The target is an SH3 domain-containing protein from Rhodobacterales, and the sequence used here may be just one domain of it. The site spans loops, strands and a short helical stretch, offering aromatic rings, charged side chains and backbone groups that can form hydrogen bonds.

The target sequence: MRITAAMVFLMLAGPVQAQRLAVPVDTSCPADSQAACAGAATVTGLNPQGDGFLAIRTGPGTRYKVIGKLYNGDEVTTYRSHGEWQAVRGRGVTGWVHGRWLDNHRP

The starting binder, a 116-residue nanobody: EVQLQASGGGLVQAGGSLRLSCAASRSISSMSYMGWYRQAPGKQRELVASIIGSDRTNYPDSVKGRFAISRDNAENTVYLQMNSLKPEDTAVYYCNTVLGDDEEFWGQGTQVTVSS

Backbone model:
């Protein structure tokens, strides 16, 4: 069943699949540097003895599927927020995280 | 599972002070996030103070400079010092913690009433 390993290679070697978001993130940024342009933030404060990660989800809420993970010290691009949830891009994944774990917000 | 108990509410005149306590059923030293929230009748629950670790605090503008959150890990207790109280601070106050990144545990509330 070495062909099964080749099938695994096909799955791993496939293009980076854009995760389909339940709630889309608008990542556009007009060339004129409008105030609504993307910002930056740092992931901080996660308990390293717990799960140790911040879930990136398909939408702004815990009911939405997890599609990625972030860790203390990770830098993210920030987009618009929805309540306590922040649209971000980090570690190559675009989605929604709980904003309580973001600090050092910058334009 | 974490059980939280908020206490210390009461009736106070405008300009007065109260200190709320949130006692935890287990050690809070491993709980990174602790928060205080309030809810007035007919309004959404809102954050009024949070602390991450020993000293990363956050406050909305409506209470900044008047409220102070602190934690005492030896007592398993988080405090909310409320100064210069206003009638609009009247609400039920709740504390919470989060395990991992999103598993929330909430205490029962304590009523704060500020008379003019």
């Amino acid at each position: 069943m070495r062909i099964t390993a080749a099938m695994v290679f096909l799955m791993l070697a496939g293009p980076v699949q854009a995760q389909r978001l339940a709630v889309p993130v608008d990542t556009s940024c007009p060339a004129d540097s409008q105030a609504a342009c993307a910002g930056a933030a740092t992931v901080t404060g996660l308990n390293p003895q717990g799960d140790g990660f911040l879930a990136i989800r398909t939408g702004p809420g815990t009911r939405y599927k997890v599609i990625g993970k972030l860790y203390n010290g990770d830098e993210v691009t920030t987009y618009r927020s929805h309540g306590e949830w922040q649209a971000v891009r980090g570690r190559g994944v675009t989605g929604w995280v709980h904003g309580r774990w973001l600090d050092n917000h910058r334009p | 599972e974490v059980q939280l108990q908020a206490s210390g509410g009461g009736l106070v005149q405008a300009g007065g002070s109260l200190r709320l306590s949130c006692a935890a059923s287990r050690s809070i030293s491993s709980m990174s996030y602790m928060g205080w929230y309030r809810q007035a009748p007919g309004k959404q629950r809102e954050l009024v103070a949070s602390i991450i670790g020993s000293d990363r605090t956050n406050y909305p503008d409506s209470v900044k400079g008047r409220f102070a959150i602190s934690r005492d890990n030896a007592e398993n207790t988080v405090y909310l010092q409320m100064n210069s109280l206003k009638p609009e601070d009247t609400a039920v106050y709740y504390c919470n913690t989060v395990l991992g990144d999103d598993e929330e545990f909430w205490g029962q509330g304590t009523q704060v009433t500020v008379s003019s």

Residues are numbered sequentially along each chain, not by an antibody scheme. Every structure and binding outcome here is a computed estimate, and none has been measured.

At the start, the binder's CDR1 meets target Gly45, Asn47, Arg100 and Trp101. Its CDR2 reaches target Thr44 through Asp103 at several separate points, including a salt bridge with the latter, while acidic residues in CDR3 pair with target Arg57 and Arg100. Each round alters the baseline, the best design so far, and all substitutions are in the binder.

Does changing valine 98 to glutamate, in CDR3, help or harm predicted binding?

Result: It harms it greatly, and the baseline stays. Binder Val98 rests against target Arg100 and Trp101, but the variant cannot be placed with confidence. Although a nearby arginine might seem to invite an acid, this spot probably suits a nonpolar side chain.

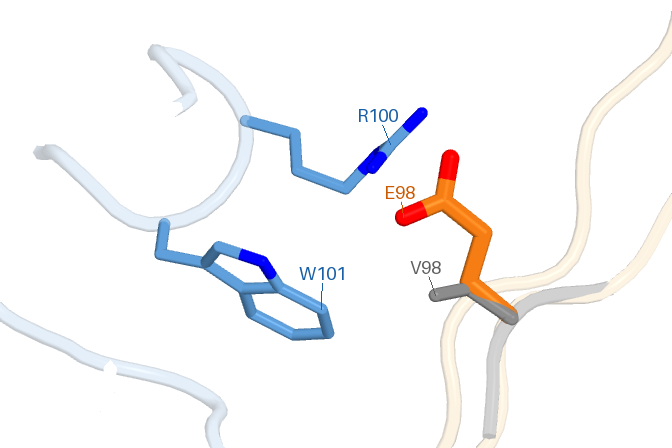
Valine 98 to glutamate, overlaid on the earlier pose by target Arg100 and Trp101, with the old side chain gray, the new one orange and target residues blue. Only one of the repeated predictions is pictured each time, with dashes for its possible hydrogen bonds; the text goes by what most predictions agree on, which may be fewer bonds.

Should leucine 99 to asparagine, in CDR3, bind worse than the baseline?

Result: No, it is predicted to bind better and becomes the baseline. Leu99 has no steady target contact, and Asn99 only grazes target Trp101, so the benefit may come from a resettled loop. Binder Gly100 gains a backbone-to-backbone hydrogen bond with target Ala55, while binder Asp101 trades target Leu54 and Ala55 for Phe53 and Arg57. Binder Ser32 stops packing against target Asn47.

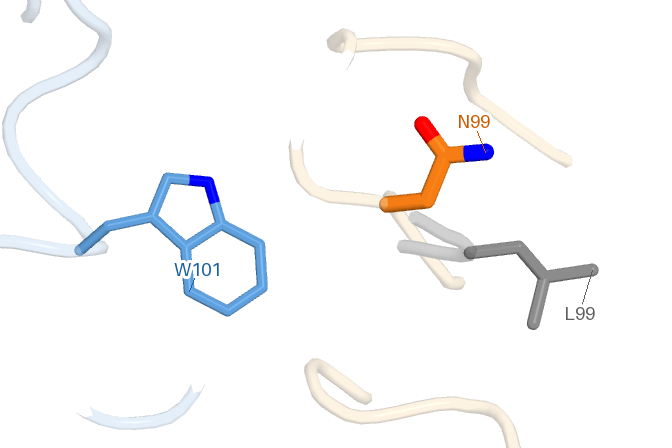
Leucine 99 to asparagine, beside target Trp101.

If we change glycine 53 to serine, in CDR2, does predicted binding go down?

Result: Yes, it drops sharply, and the substitution is set aside. Binder Gly53 has no steady hold on the target, and the serine variant finds no reliable pose. The contacts do not explain the loss.

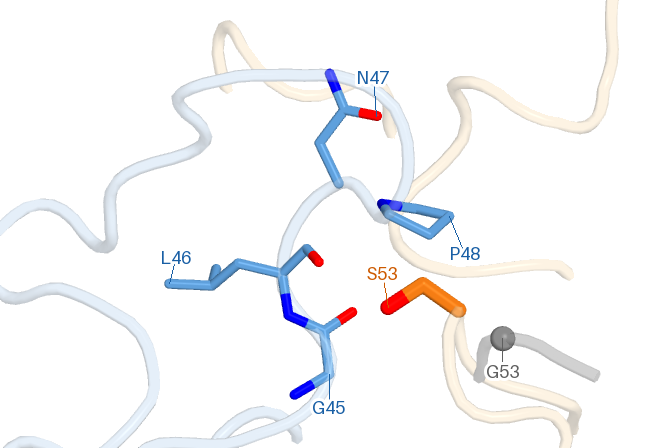
Glycine 53 to serine, overlaid on the earlier pose near target Gly45, Leu46, Asn47 and Pro48.

Is valine 98 to asparagine expected to help or harm binding?

Result: The model says it harms it badly, so Val98 stays. The valine lies against target Arg100, whereas asparagine leaves the pose uncertain. Since a neutral amide fares as poorly as an acid, polarity or shape seems a likelier problem than charge alone.

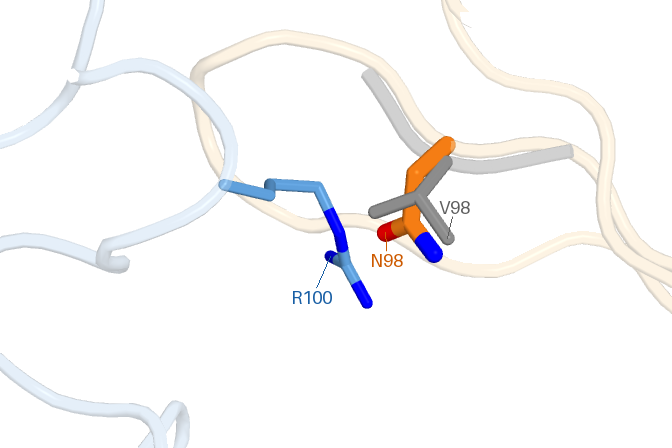
Valine 98 to asparagine, with target Arg100.

Should a variant combining serine 32 to tryptophan, arginine 56 to leucine and aspartate 102 to tyrosine bind worse than the baseline?

Result: Yes, far worse in the prediction, and none is kept. Binder Ser32 in CDR1 hydrogen-bonds to the target's Gly45 backbone. Binder Arg56 in CDR2 bonds to target Thr44 and the Arg100 and Leu102 backbones, and forms a salt bridge with Asp103. Binder Asp102 in CDR3 pairs with target Arg57. Both salt-bridging side chains are replaced and no dependable pose emerges, but the blame cannot be divided.

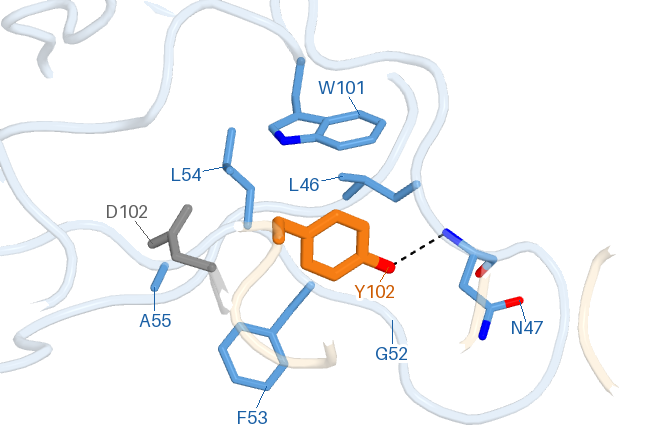
Aspartate 102 to tyrosine, with target residues including Phe53, Leu54, Ala55 and Trp101.

With serine 32 to proline, does modelled binding fall?

Result: Yes, steeply, so the baseline is unchanged. Binder Ser32 bonds to the target's Gly45 backbone, and with proline the complex cannot be modelled confidently. The rigid ring may crowd the target or bend CDR1 unfavorably.

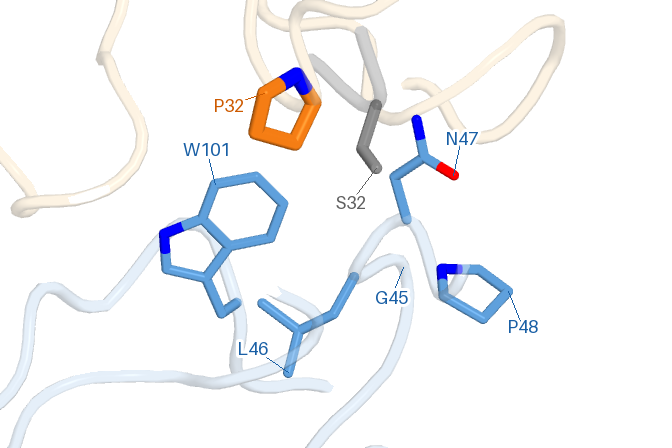
Serine 32 to proline, near target Gly45, Leu46, Asn47 and Trp101.

Does tyrosine 33 to arginine, in CDR1, help or harm predicted binding?

Result: It does great harm, and the tyrosine is retained. Binder Tyr33 packs against target Arg100 and Trp101, while the arginine variant has no trustworthy pose. Losing the ring and bringing a positive charge near target Arg100 could both contribute.

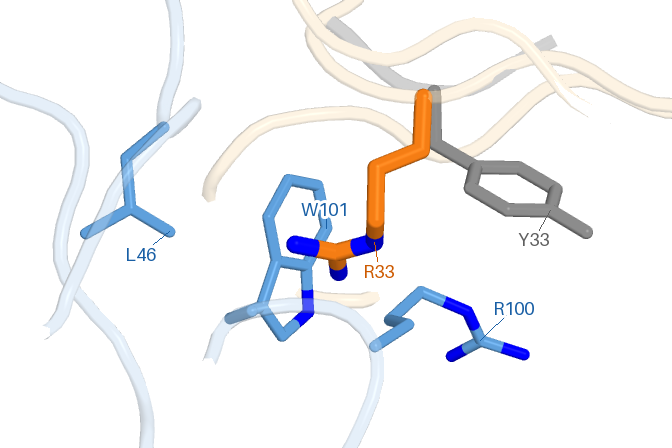
Tyrosine 33 to arginine, overlaid on the earlier pose by target Leu46, Arg100 and Trp101.

Should we expect weaker binding from glycine 53 to serine, aspartate 101 to glutamine and aspartate 102 to glutamate together?

Result: No, the prediction improves, and all three enter the baseline. Binder Ser53 hydrogen-bonds to the target's Gly45 and Leu46 backbones and packs against Asn47. Binder Gln101 keeps the aspartate's contacts and adds a bond to the target's Phe53 backbone. The longer Glu102 swaps a salt bridge with target Arg57 for one with Arg100, adding contact with His98 and a hydrogen bond to Trp101.

Elsewhere, the backbones of binder Ser29 and Met31 bond to target Asn47, while binder Ser32 loses target Gly45 and binder Ile52 leaves target Trp101. No single substitution can take the credit. Ser53 fares badly alone, so its effect evidently depends on its company.

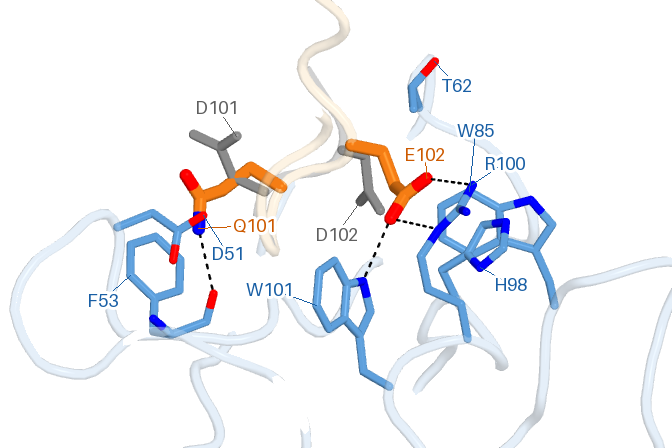
Aspartate 102 to glutamate and aspartate 101 to glutamine, with target Phe53, Trp85, His98, Arg100 and Trp101.

If we introduce serine 32 to leucine, does computed binding go down?

Result: Yes, a long way, and the change is dropped. Binder Ser32 now sits against target Leu46 and Trp101 and bonds to the Asn47 backbone. Those hydrophobic neighbors might seem to welcome leucine, but no convincing pose appears, probably for lack of room.

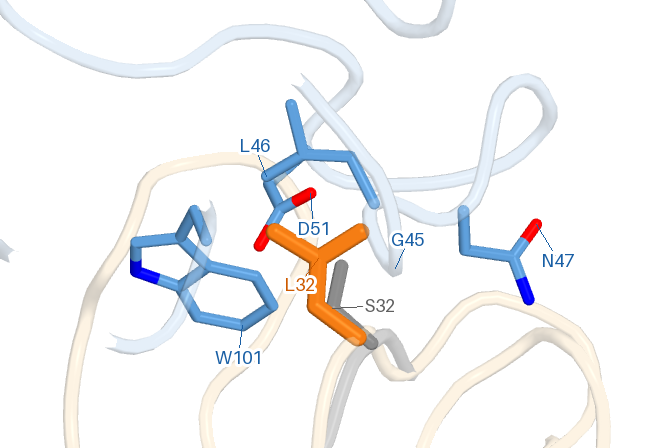
Serine 32 to leucine, overlaid on the earlier pose near target Leu46, Asn47 and Trp101.

Is glutamate 102 to tyrosine predicted to help or harm?

Result: It harms binding severely in the model, so Glu102 stays. The glutamate lies against target Thr62, Trp85 and His98 while bonding to Arg100 and Trp101. Tyrosine gives no settled pose, plausibly because it is bulkier and cannot form the salt bridge.

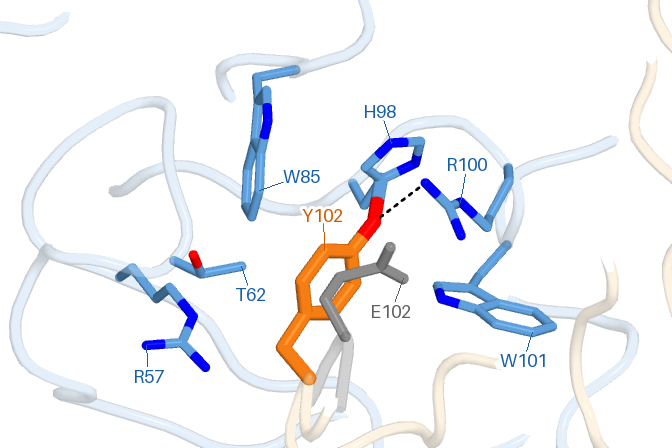
Glutamate 102 to tyrosine, among target Arg57, Trp85, His98, Arg100 and Trp101.

Should serine 29 to alanine, serine 32 to valine and isoleucine 52 to valine, taken together, bind worse than the baseline?

Result: Yes, the forecast is much worse, and all are discarded. In the baseline, binder Ser29 and Ser32 bond to target Asn47, and binder Ile52 packs against target Gly45. The variant's placement is unreliable. Crowding at position 32 would fit earlier rounds, but this one cannot isolate it.

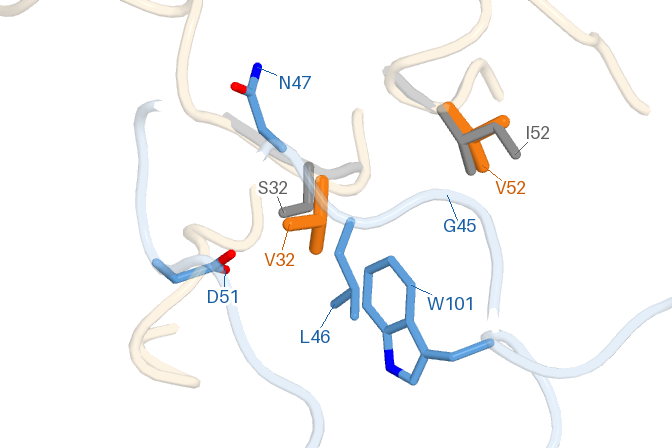
Serine 32 to valine and isoleucine 52 to valine, overlaid on the earlier pose near target Gly45, Asn47 and Trp101.

Does predicted binding drop with glutamine 101 to serine?

Result: No, it holds about steady, and the baseline keeps Gln101. Serine loses the hydrogen bond to the target's Phe53 backbone but still packs on that residue, and its own backbone still bonds to target Arg57. Binder Asn99 gains a bond to target Asp51. The glutamine's extra bond seems dispensable, or else is compensated.

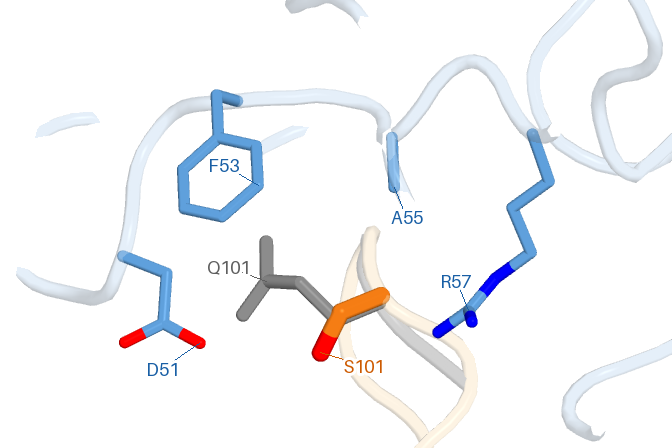
Glutamine 101 to serine, with target Asp51, Phe53, Ala55 and Arg57.

Does glutamate 102 to phenylalanine help or harm modelled binding?

Result: It harms it heavily and is not adopted. Phenylalanine can reproduce neither the salt bridge with target Arg100 nor the side-chain hydrogen bonding of glutamate, and the pose becomes uncertain. As with tyrosine, a ring appears to be a poor substitute for the acid, despite the aromatic neighbors.

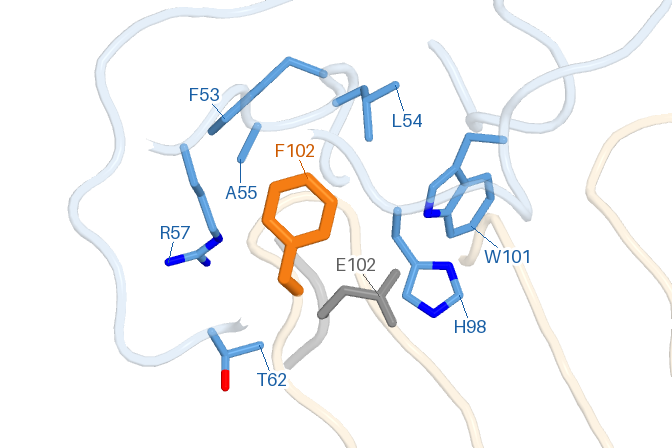
Glutamate 102 to phenylalanine, overlaid on the earlier pose near target Arg57, Thr62, His98 and Trp101.

Should the asparagine 99 to threonine variant bind worse than the baseline?

Result: No, it is predicted to bind about the same, so Asn99 remains. Where asparagine brushes target Trp101, threonine rests against target Asp51. Either small polar side chain appears acceptable.

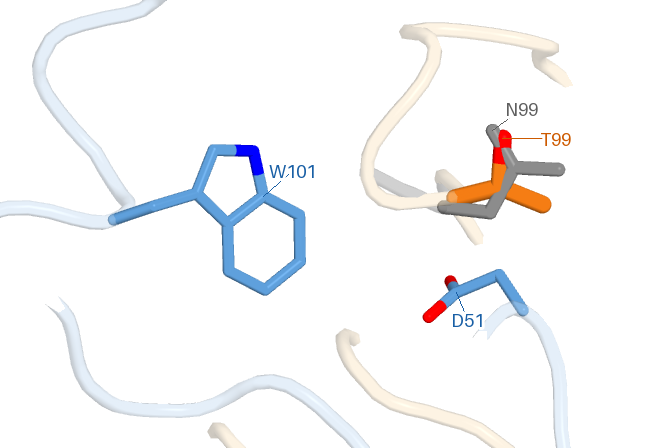
Asparagine 99 to threonine, with target Asp51 and Trp101.

If we try serine 32 to isoleucine, does computed binding go down?

Result: Yes, it drops, and the baseline stands. The binder adopts a different pose, with Ile32 against target Gly92 instead of Leu46, Asn47 and Trp101. This suggests that the branched side chain does not fit the original spot.

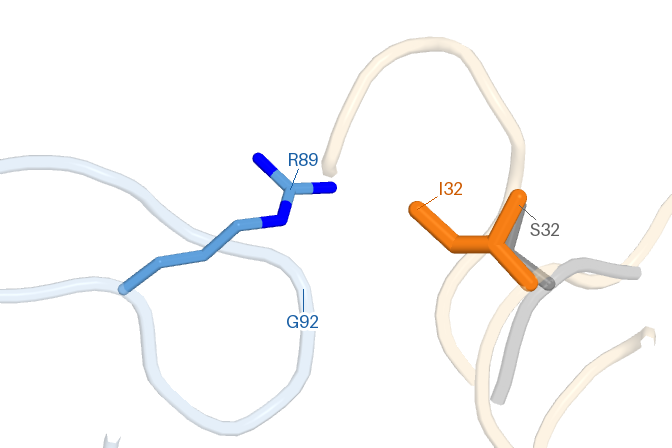
Serine 32 to isoleucine, with the old binder overlaid on the new pose by target Arg89 and Gly92.

Is asparagine 99 to glycine expected to help or harm?

Result: It harms predicted binding greatly and is left behind. Both residues only skim target Trp101, but binder Gln101 loses its bond to the target's Phe53 backbone, and binder Glu103 comes near the like-charged target Asp51. Glycine may loosen CDR3 enough to allow that repulsion.

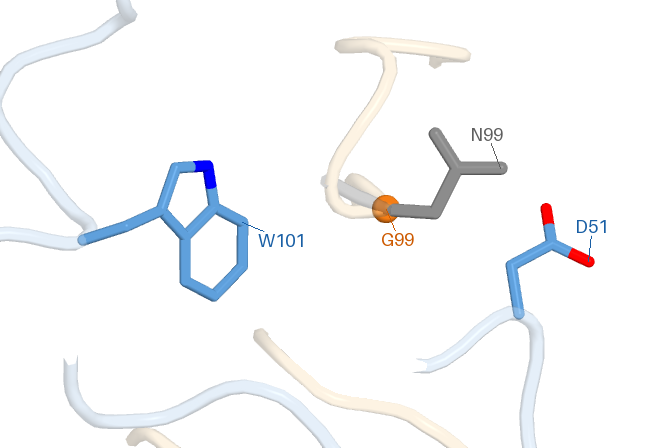
Asparagine 99 to glycine, with target Asp51 and Trp101.

Should serine 32 to glycine bind worse than the baseline?

Result: No, it is predicted to bind far better and becomes the baseline. Gly32 gives up the serine's packing and hydrogen bond, only lightly touching target Gly45, Asn47 and Trp101. Binder Ser30 takes over from Ser29 and Met31 in bonding to target Asn47. Binder Ile52 gains contact with target Arg100, and binder Ser53 loses its bond to target Gly45. Removing the side chain probably lets the loops settle more comfortably, consistent with the poor showing of larger residues here.

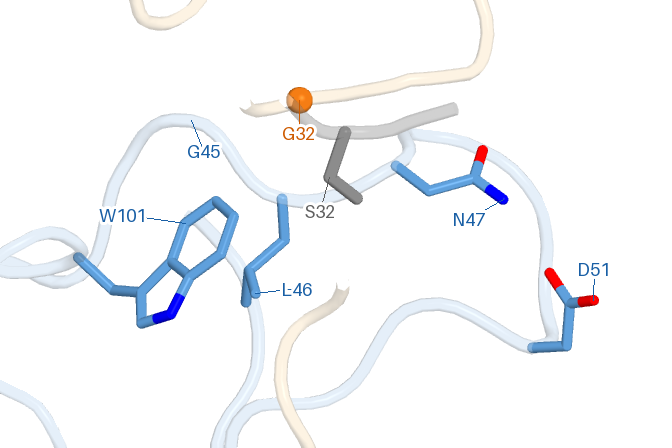
Serine 32 to glycine, near target Gly45, Leu46, Asn47 and Trp101.

On this baseline, does valine 98 to asparagine lower predicted binding?

Result: Yes, by a wide margin, so Val98 is kept. Either residue makes only slight contact with target Arg100 and Trp101. Binder Asn99 gains a bond to target Asp51, but binder Ile52 loses target Gly45 and Arg100, and binder Arg56 loses target Thr44. The valine may matter chiefly by supporting the surrounding loops.

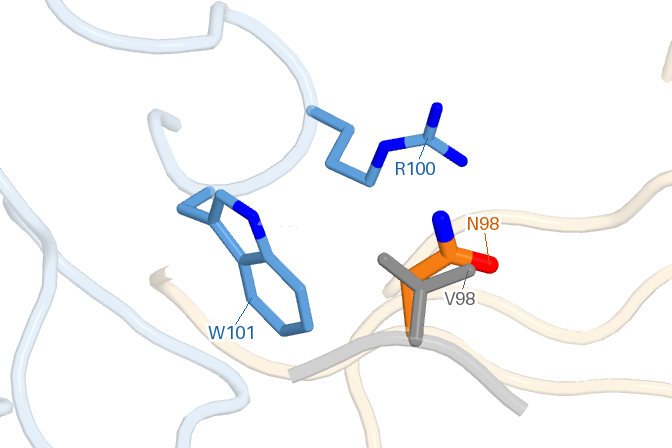
Valine 98 to asparagine, beside target Arg100 and Trp101.

The best design overall carries serine 32 to glycine, glycine 53 to serine, leucine 99 to asparagine, aspartate 101 to glutamine and aspartate 102 to glutamate. It is predicted to bind far better than the start, with a confidently modelled interface.

Its sequence: EVQLQASGGGLVQAGGSLRLSCAASRSISSMGYMGWYRQAPGKQRELVASIISSDRTNYPDSVKGRFAISRDNAENTVYLQMNSLKPEDTAVYYCNTVNGQEEEFWGQGTQVTVSS

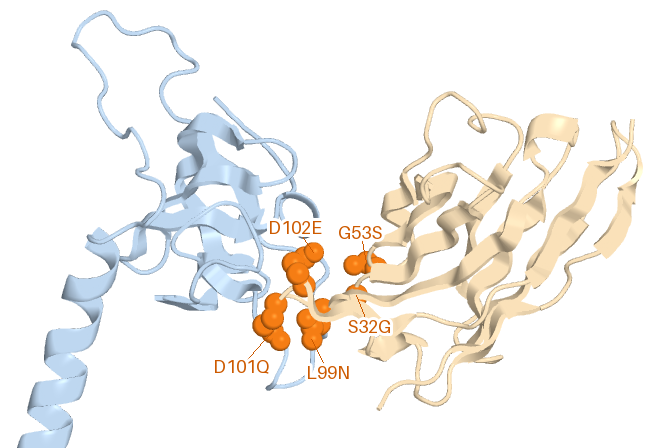
The final complex, with the target pale blue, the binder pale orange and side chains that differ from the start as orange spheres.

The predictions favor a binder built around target Arg100 and Trp101, with a tyrosine at binder position 33 packing on both and a glutamate at 102 bonding to both. Binder Ile52 and Arg56 hold the flank at target Thr44, Gly45 and Asp103, though neither was changed alone. The backbones of binder residues 30, 100 and 101 bond to target Asn47, Ala55 and Arg57, respectively.

They also favor glycine at binder position 32, valine at 98 and a small polar residue at 99. Position 101 accepts glutamine or serine, while serine at 53 is supported only alongside the changes at 101 and 102. What they disfavor in the binder is bulk or proline at 32, arginine at 33, glutamate or asparagine at 98, glycine at 99 and aromatic rings at 102.